Reading mutations in a minibinder against a YCII-related protein

The target is a bacterial YCII-related domain-containing protein.

Target sequence: MANYVLVYHGGSMPETQEEGAKVMQAWTDWFGSLGDAVVDGGNPASRTKRIAPNGSVSDDPSGPSGYSIIKAGSLDEAVDLAKGCPVLQGGASIQVVETFEAM

Starting binder sequence: LNAVEKIDVLRDKLYRILLEDYGTDKVAEAIRQLKRLRREARRVYRRELPKIKDKKLKKRFKRAFKMLLIFIKVLLDMLVMERRRQEAMRRLNQ

A model of the two together, with the target as the first chain:
């Protein structure tokens, strides 16, 4: 089992109470189906800055819209699990990032 | 009520806040209610966990509590972003 960082890009937030209820239900259903595989439900993200190797700083409008962390047995399994994520219905894309313990 | 049923009651409160307050002018109060609900959930967890001796029931209770905290977090995030949207709209109208 390894940790997979799901990095969300783009997407939109619900604007009505009815849309909000559907989004909430979709997230609770998805996290419920993952169960103990959820390492961190994550956070929405707002602003991103980039620091270059020389230390210079710039705004990065291509930064993520949020993240979650899950456990899976392989990258392919993590991708299959991530296909259920509600962000896709909101127009976001997902980077599925395999991590491993180096030590 | 048994330990798991206490979690279910708190989850029902969560869904009532969602259904009644999301998208309305009461978003700040809804955020406060959710923070109180989170504190109540943690209090229930601390009080009930030591009372559970059955390993299967204890695991079920821990999972139910973990899921409740995740659900509260999702709704809090949605409400905070809704509050930001309402504040931005207020500034445009001033």
């Amino acid at each position: 089992m390894a940790n997979y960082v799901l990095v969300y890009h783009g997407g939109s937030m619900p604007e009505t109470q009815e849309e909000g209820a559907k989004v909430m239900q979709a997230w609770t259903d998805w996290f419920g189906s993952l169960g103990d595989a959820v390492v961190d439900g994550g956070n929405p993200a707002s602003r991103t800055k980039r620091i270059a190797p020389n230390g210079s700083v710039s705004d990065d409008p291509s930064g993520p819209s949020g993240y979650s962390i899950i456990k899976a047995g392989s990258l392919d399994e993590a991708v299959d699990l991530a296909k259920g994520c509600p962000v896709l219905q909101g127009g976001a894309s997902i980077q599925v990032v395999e991590t491993f313990e180096a030590m | 009520l048994n330990a798991v049923e206490k979690i279910d009651v708190l989850r029902d409160k969560l869904y009532r806040i969602l259904l009644e307050d999301y998208g309305t002018d009461k978003v700040a109060e809804a955020i406060r209610q959710l923070k109180r609900l989170r504190r109540e959930a943690r209090r229930v967890y601390r009080r009930e966990l030591p009372k559970i001796k059955d390993k299967k029931l204890k695991k079920r209770f821990k999972r139910a509590f973990k899921m409740l905290l995740i659900f509260i977090k999702v709704l809090l995030d949605m409400l905070v972003m809704e509050r930001r949207r309402q504040e931005a709209m207020r500034r445009l109208n001033q």

Every structure and outcome here comes from a computed prediction, not from a measurement.

What does K to I at position 73 do to the starting binder? Predicted affinity decreases sharply. On the binder's third helix, K73 hydrogen-bonds to target N43 and the backbone of target G42. An isoleucine side chain can make neither bond, which may be why the variant has no reliable placement.

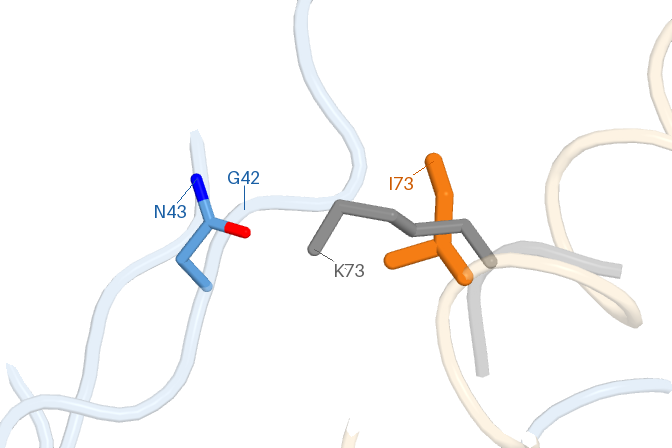
K to I at position 73 near target G42 and N43, with the old side chain gray, the new one orange and target residues blue. Each close-up shows one of several predicted models, with close polar atoms joined by dashes; the text counts only contacts that most of the models share.

How does the binder fare with R to P at position 63 and K to R at position 66? It scores far below the start, and its docking is uncertain. Binder R63 and K66 hydrogen-bond to the target backbone at G32 and V38, respectively. Proline may distort the third helix, but neither mutation is tested alone.

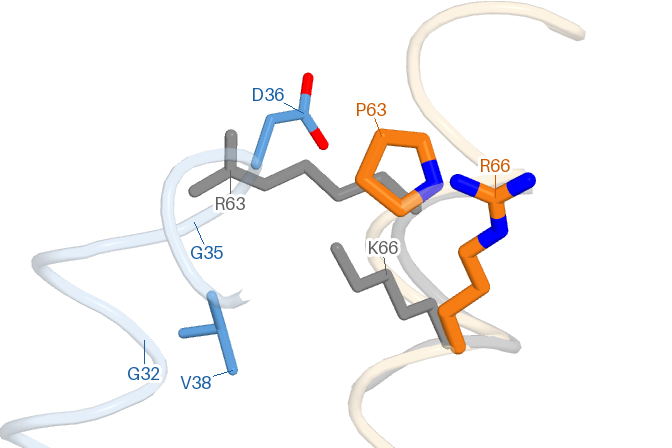
R to P at position 63 and K to R at position 66, overlaid on the earlier pose near target G32, G35, D36 and V38.

What about K to N at position 66? This is predicted to be very harmful, leaving no dependable pose. Asparagine can donate hydrogen bonds, but may be too short to reach the backbone of target V38 as lysine does.

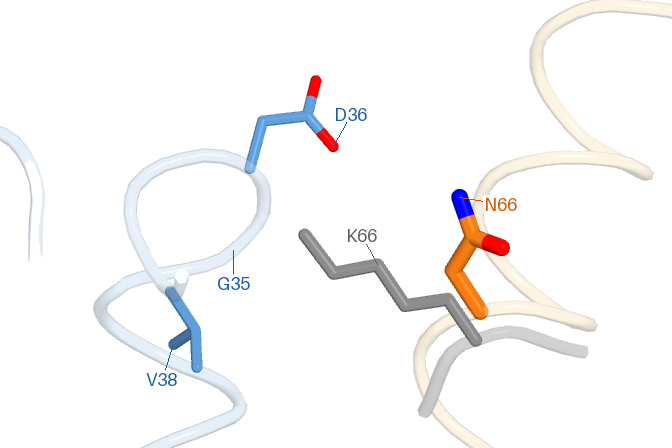
K to N at position 66, near target G35, D36 and V38.

Does D to S at position 77 matter? It is predicted to be harmless, with no real gain, so the start remains the running best. Either side chain rests against target P44. Binder K73 trades its hydrogen bond to target N43 for a salt bridge with D40 and packing against G42, while binder L14 leaves target M24. These shifts may roughly cancel.

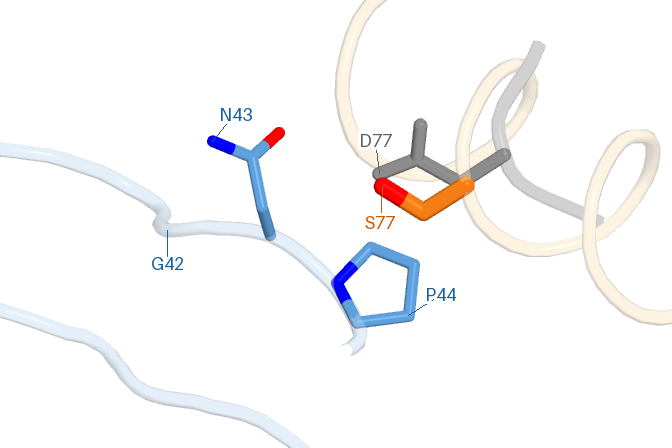
D to S at position 77, near target G42, N43 and P44.

What follows from Y to Q at position 15 with I to Y at position 70? The pair is expected to hurt badly, and no trustworthy complex emerges. Y15, on the binder's first helix, hydrogen-bonds to target T28, while binder I70 sits against target F31 and V38. Losing the bond or crowding that hydrophobic patch could be responsible.

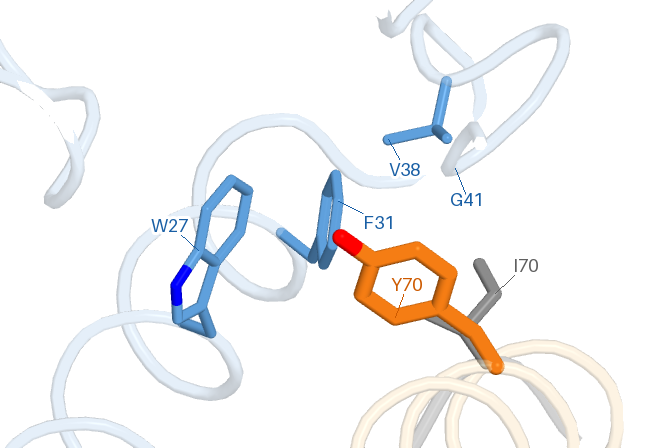
I to Y at position 70, overlaid on the earlier pose near target W27, F31, V38 and G41.

And Y to M at position 15 with K to V at position 73? Predicted affinity decreases steeply, and the binder's placement is unclear. Both replacements are nonpolar, so the hydrogen bonds to target T28, G42 and N43 are presumably lost. Given the earlier isoleucine result, removing binder K73 might be enough.

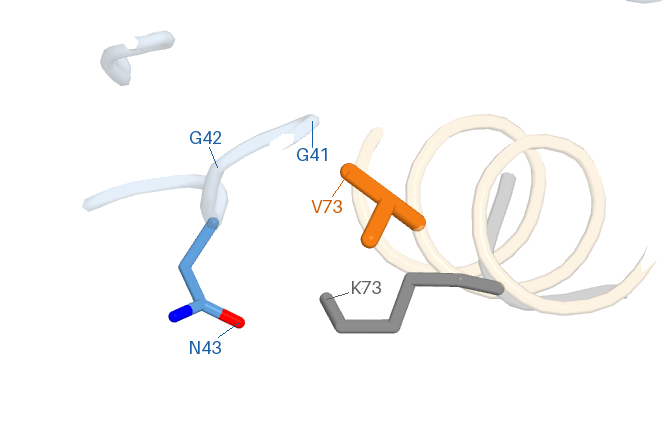
K to V at position 73, near target G41, G42 and N43.

What is the effect of D to L at position 21? The variant scores below the running best. At the end of the binder's first helix, either residue only grazes target Q17, so the contacts do not explain the drop.

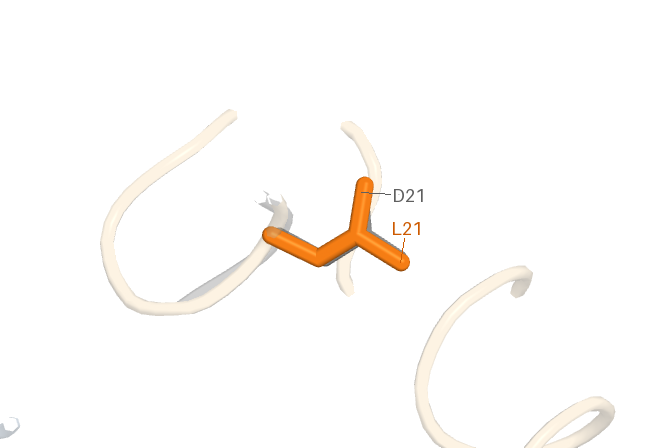
D to L at position 21, with no target residue close enough to draw.

How do V to I at position 74 and D to M at position 77 fare together? They are predicted to be harmful, and the pose becomes uncertain. Binder V74 nestles among target M24, W27 and F31, and binder D77 meets target P44. Larger side chains may fit poorly at either site.

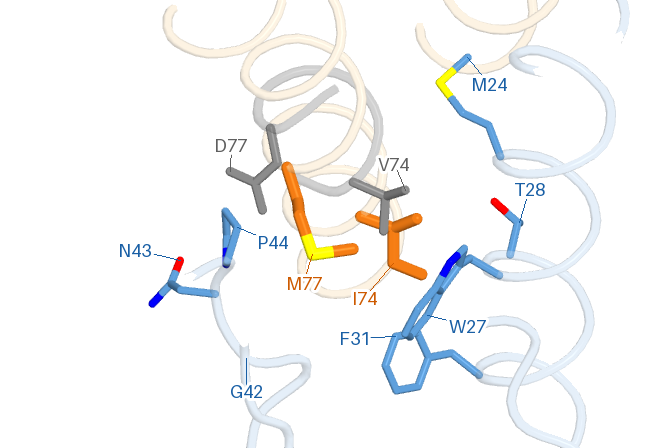
V to I at position 74 and D to M at position 77, near target M24, W27, T28, F31, G42, N43 and P44.

What happens with L to H at position 18? Predicted affinity increases greatly, making this variant the running best. On the first helix, L18 lies against target A21 and M24, whereas histidine holds no consistent contact. Binder L19 now covers those two residues, and binder Y22 also reaches target M24. Meanwhile, binder L14, Y15 and M78 lose contacts with target M24, T28 and G20, respectively. The gain may come from the neighbors repacking, since no direct histidine contact accounts for it.

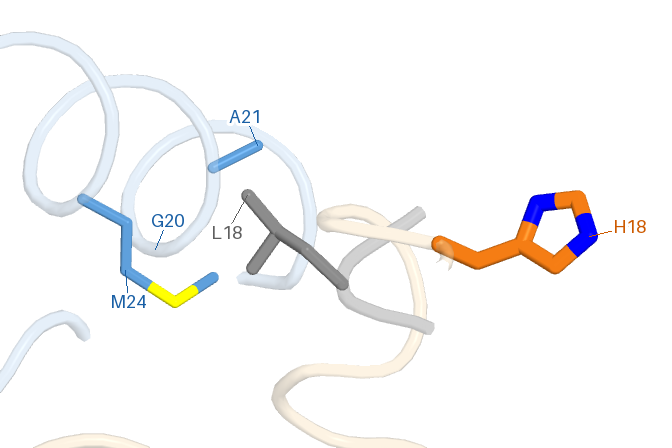
L to H at position 18, near target G20, A21 and M24.

With binder H18 carried forward, what do Y to Q at position 22 and V to L at position 74 do? The variant scores far below the running best and cannot be placed reliably. From a binder loop, Y22 touches target M13, P14, G20 and M24 and hydrogen-bonds to the P14 backbone. Glutamine lacks its broad ring, and leucine may crowd target W27 and F31, where valine fits. Either could contribute.

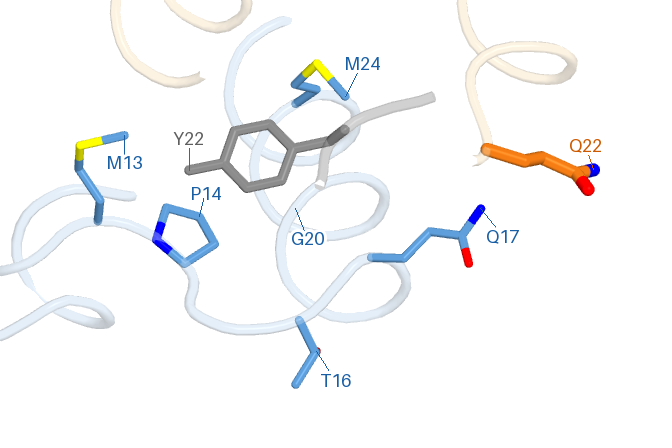
Y to Q at position 22, overlaid on the earlier pose near target M13, P14, T16, Q17, G20 and M24.

How about L to N at position 19? It is expected to hurt greatly, with no convincing docked arrangement. In the running best, L19 covers target A21 and M24, a nonpolar surface that probably suits polar asparagine poorly.

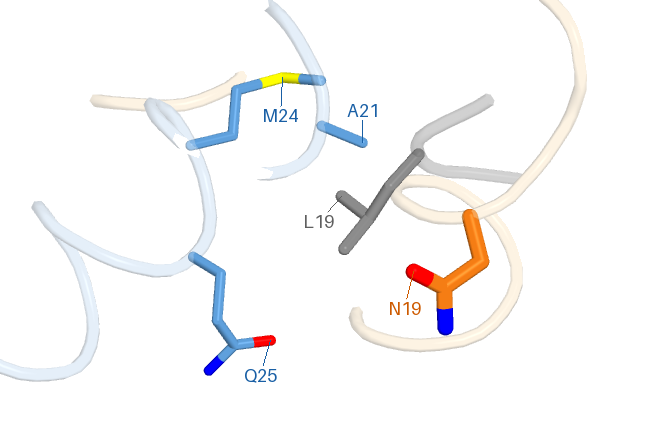
L to N at position 19, overlaid on the earlier pose near target A21, M24 and Q25.

What does D to S at position 77 do now that the binder carries H18? Predicted affinity is about unchanged, and the mutation is not kept. Serine still meets target P44, and binder K73 again swaps its hydrogen bond to target N43 for a salt bridge with target D40. The charge at position 77 appears dispensable.

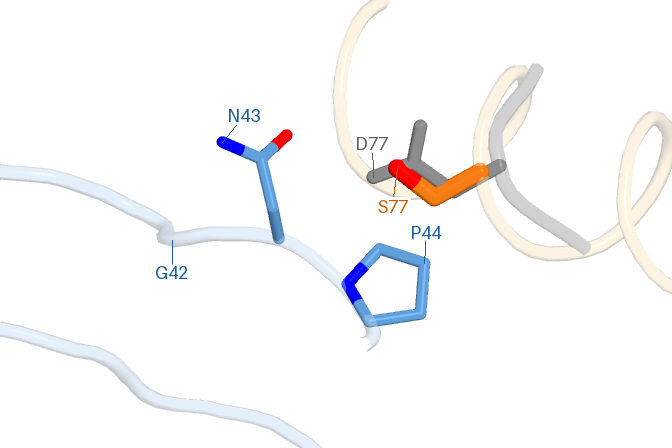
D to S at position 77, near target G42, N43 and P44.

What comes of L to A at position 75? It is predicted to be helpful and joins H18 in the running best. Alanine keeps the third helix's contact with target M24. Binder L14 and H18 now reach that methionine in place of L19 and Y22, the backbone of binder L19 hydrogen-bonds to target Q17, and binder F71 leaves target G32. A smaller side chain may give the helices room to settle around target M24.

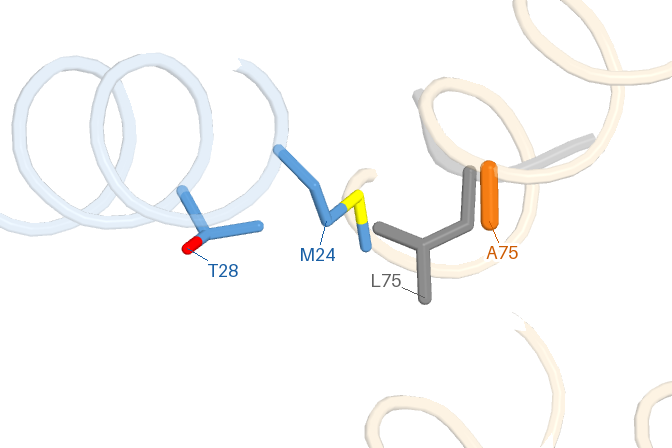
L to A at position 75, near target M24 and T28.

Where do F to N at position 71 and D to Y at position 77 leave this design? Predicted affinity decreases markedly. Binder position 71 still touches target T28, and Y77 reaches target M13 as well as P44. Binder K73 gains a salt bridge with target D40, but binder M67 and M81 lose target G35 and P44, respectively. The missing phenyl ring or the bulky tyrosine may unsettle the third helix's fit.

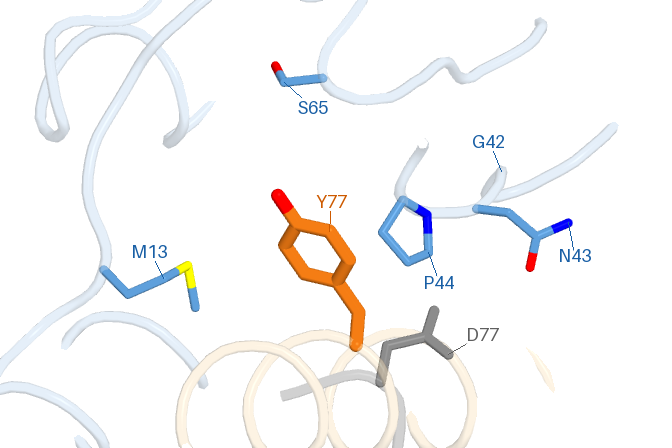
D to Y at position 77, near target M13, G42, N43, P44 and S65.

How does M to R at position 78 compare? It scores far below the running best, without a credible pose. On the third helix, M78 lies across target G20, V23 and M24. Arginine would probably bury a charge against this nonpolar stretch of helix.

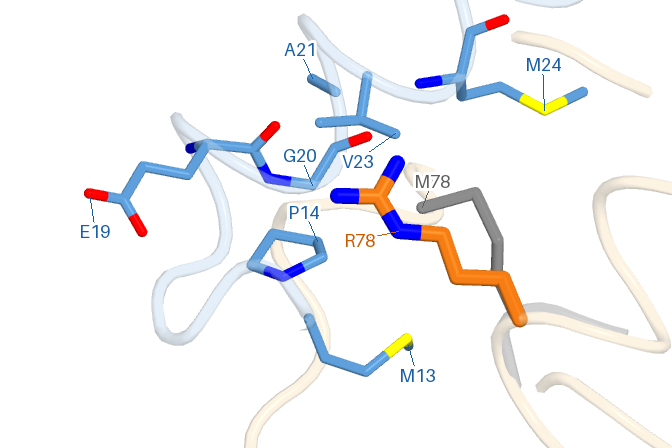
M to R at position 78, overlaid on the earlier pose near target M13, P14, E19, G20, A21, V23 and M24.

What about K to Y at position 66 with E to D at position 82? Together they are predicted to be very harmful. Tyrosine keeps the hydrogen bond to the backbone of target V38 and adds one to V39, while aspartate loses glutamate's faint touch on target M13 and P14. These contacts do not account for so large a loss.

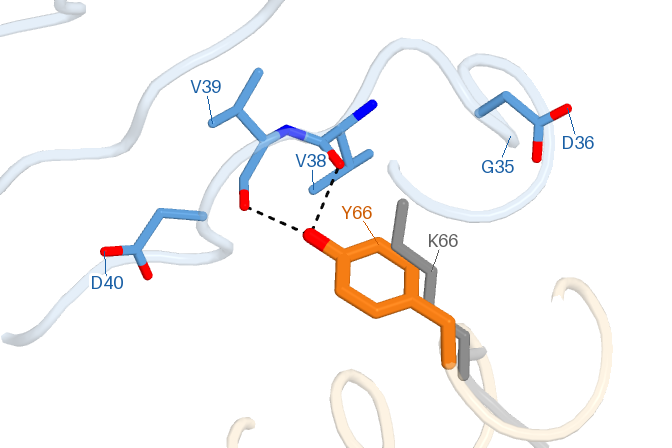
K to Y at position 66, near target G35, D36, V38, V39 and D40.

What results from T to Q at position 24 with F to N at position 71? The pair is expected to hurt severely. The binder's loop loses a glancing contact between its T24 and target Q17, while binder N71 stays against target T28. Both variants carrying N71 fare badly, suggesting that the aromatic ring matters, though neither isolates it.

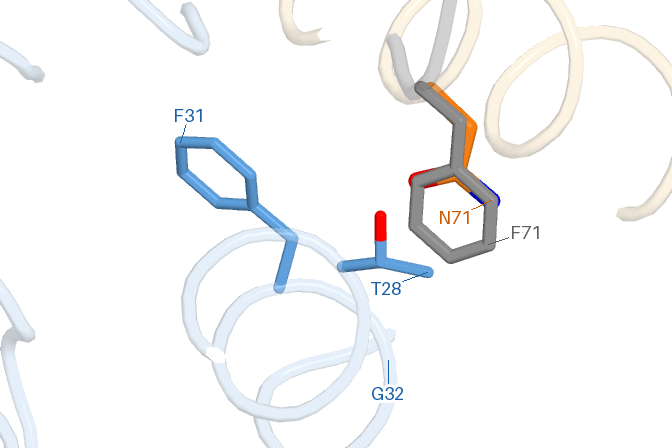
F to N at position 71, near target T28, F31 and G32.

What do D to N at position 21 and M to R at position 89 bring? Predicted affinity increases greatly, and both are kept. Binder position 21 still only brushes target Q17. On the third helix, M89 has no lasting target contact, whereas R89 forms a salt bridge with target E15. Nearby, binder R85 gains packing against target M13 and hydrogen bonds to the target backbone at M13 and P14. A better grip on this loop is a plausible cause, but the two mutations' effects cannot be separated.

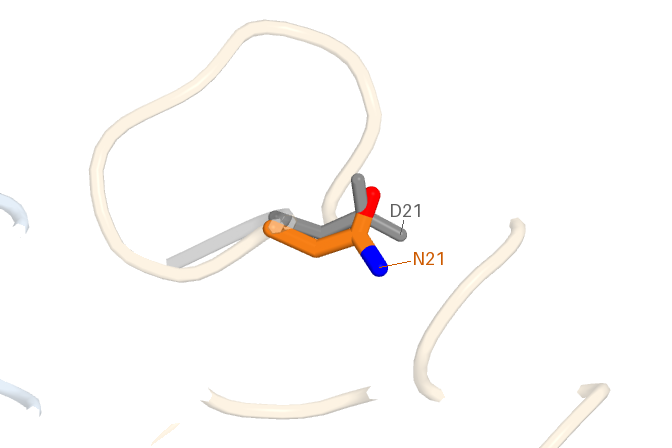
D to N at position 21, with no target residue close enough to draw.

This variant is the overall best, scoring far above the start with a confidently predicted interface. It carries L to H at position 18, D to N at position 21, L to A at position 75 and M to R at position 89.

Final binder sequence: LNAVEKIDVLRDKLYRIHLENYGTDKVAEAIRQLKRLRREARRVYRRELPKIKDKKLKKRFKRAFKMLLIFIKVALDMLVMERRRQEARRRLNQ

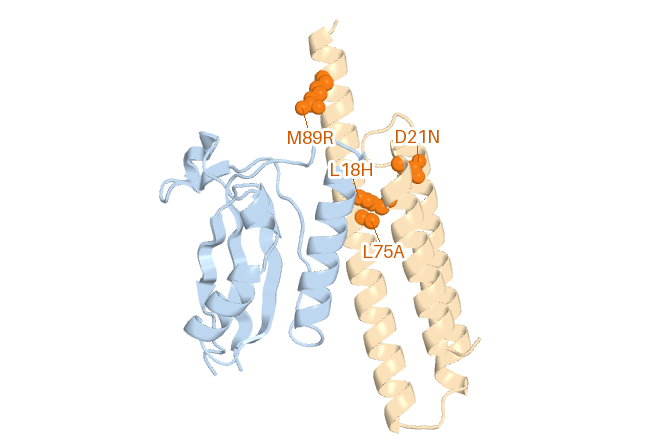
The whole final complex, with the target pale blue, the binder pale orange and side chains that differ from the start as orange spheres.

The predictions favor a hydrophobic face on the binder's third helix: I70 against target F31 and V38, F71 against T28, V74 against M24, W27 and F31, and M78 against G20, V23 and M24. Around target M24, they prefer alanine at binder position 75 and histidine at 18 to leucine at either. Binder L19 is best retained, and probably the tyrosines at 15 and 22, which both pack and hydrogen-bond.

At the edges, the predictions favor long, positively charged side chains: binder K73 by target G42 and N43, R63 by target D36, and R85 and R89 by target E15. Lysine also remains the preferred residue at binder position 66, while position 77 accepts aspartate or serine. The changes to avoid are a nonpolar replacement at 73, asparagine at 19 or 66, arginine at 78 and leucine at 21. Added bulk at 70, 74 or 77 and proline at 63 also look unfavorable, though that evidence comes only from paired mutations.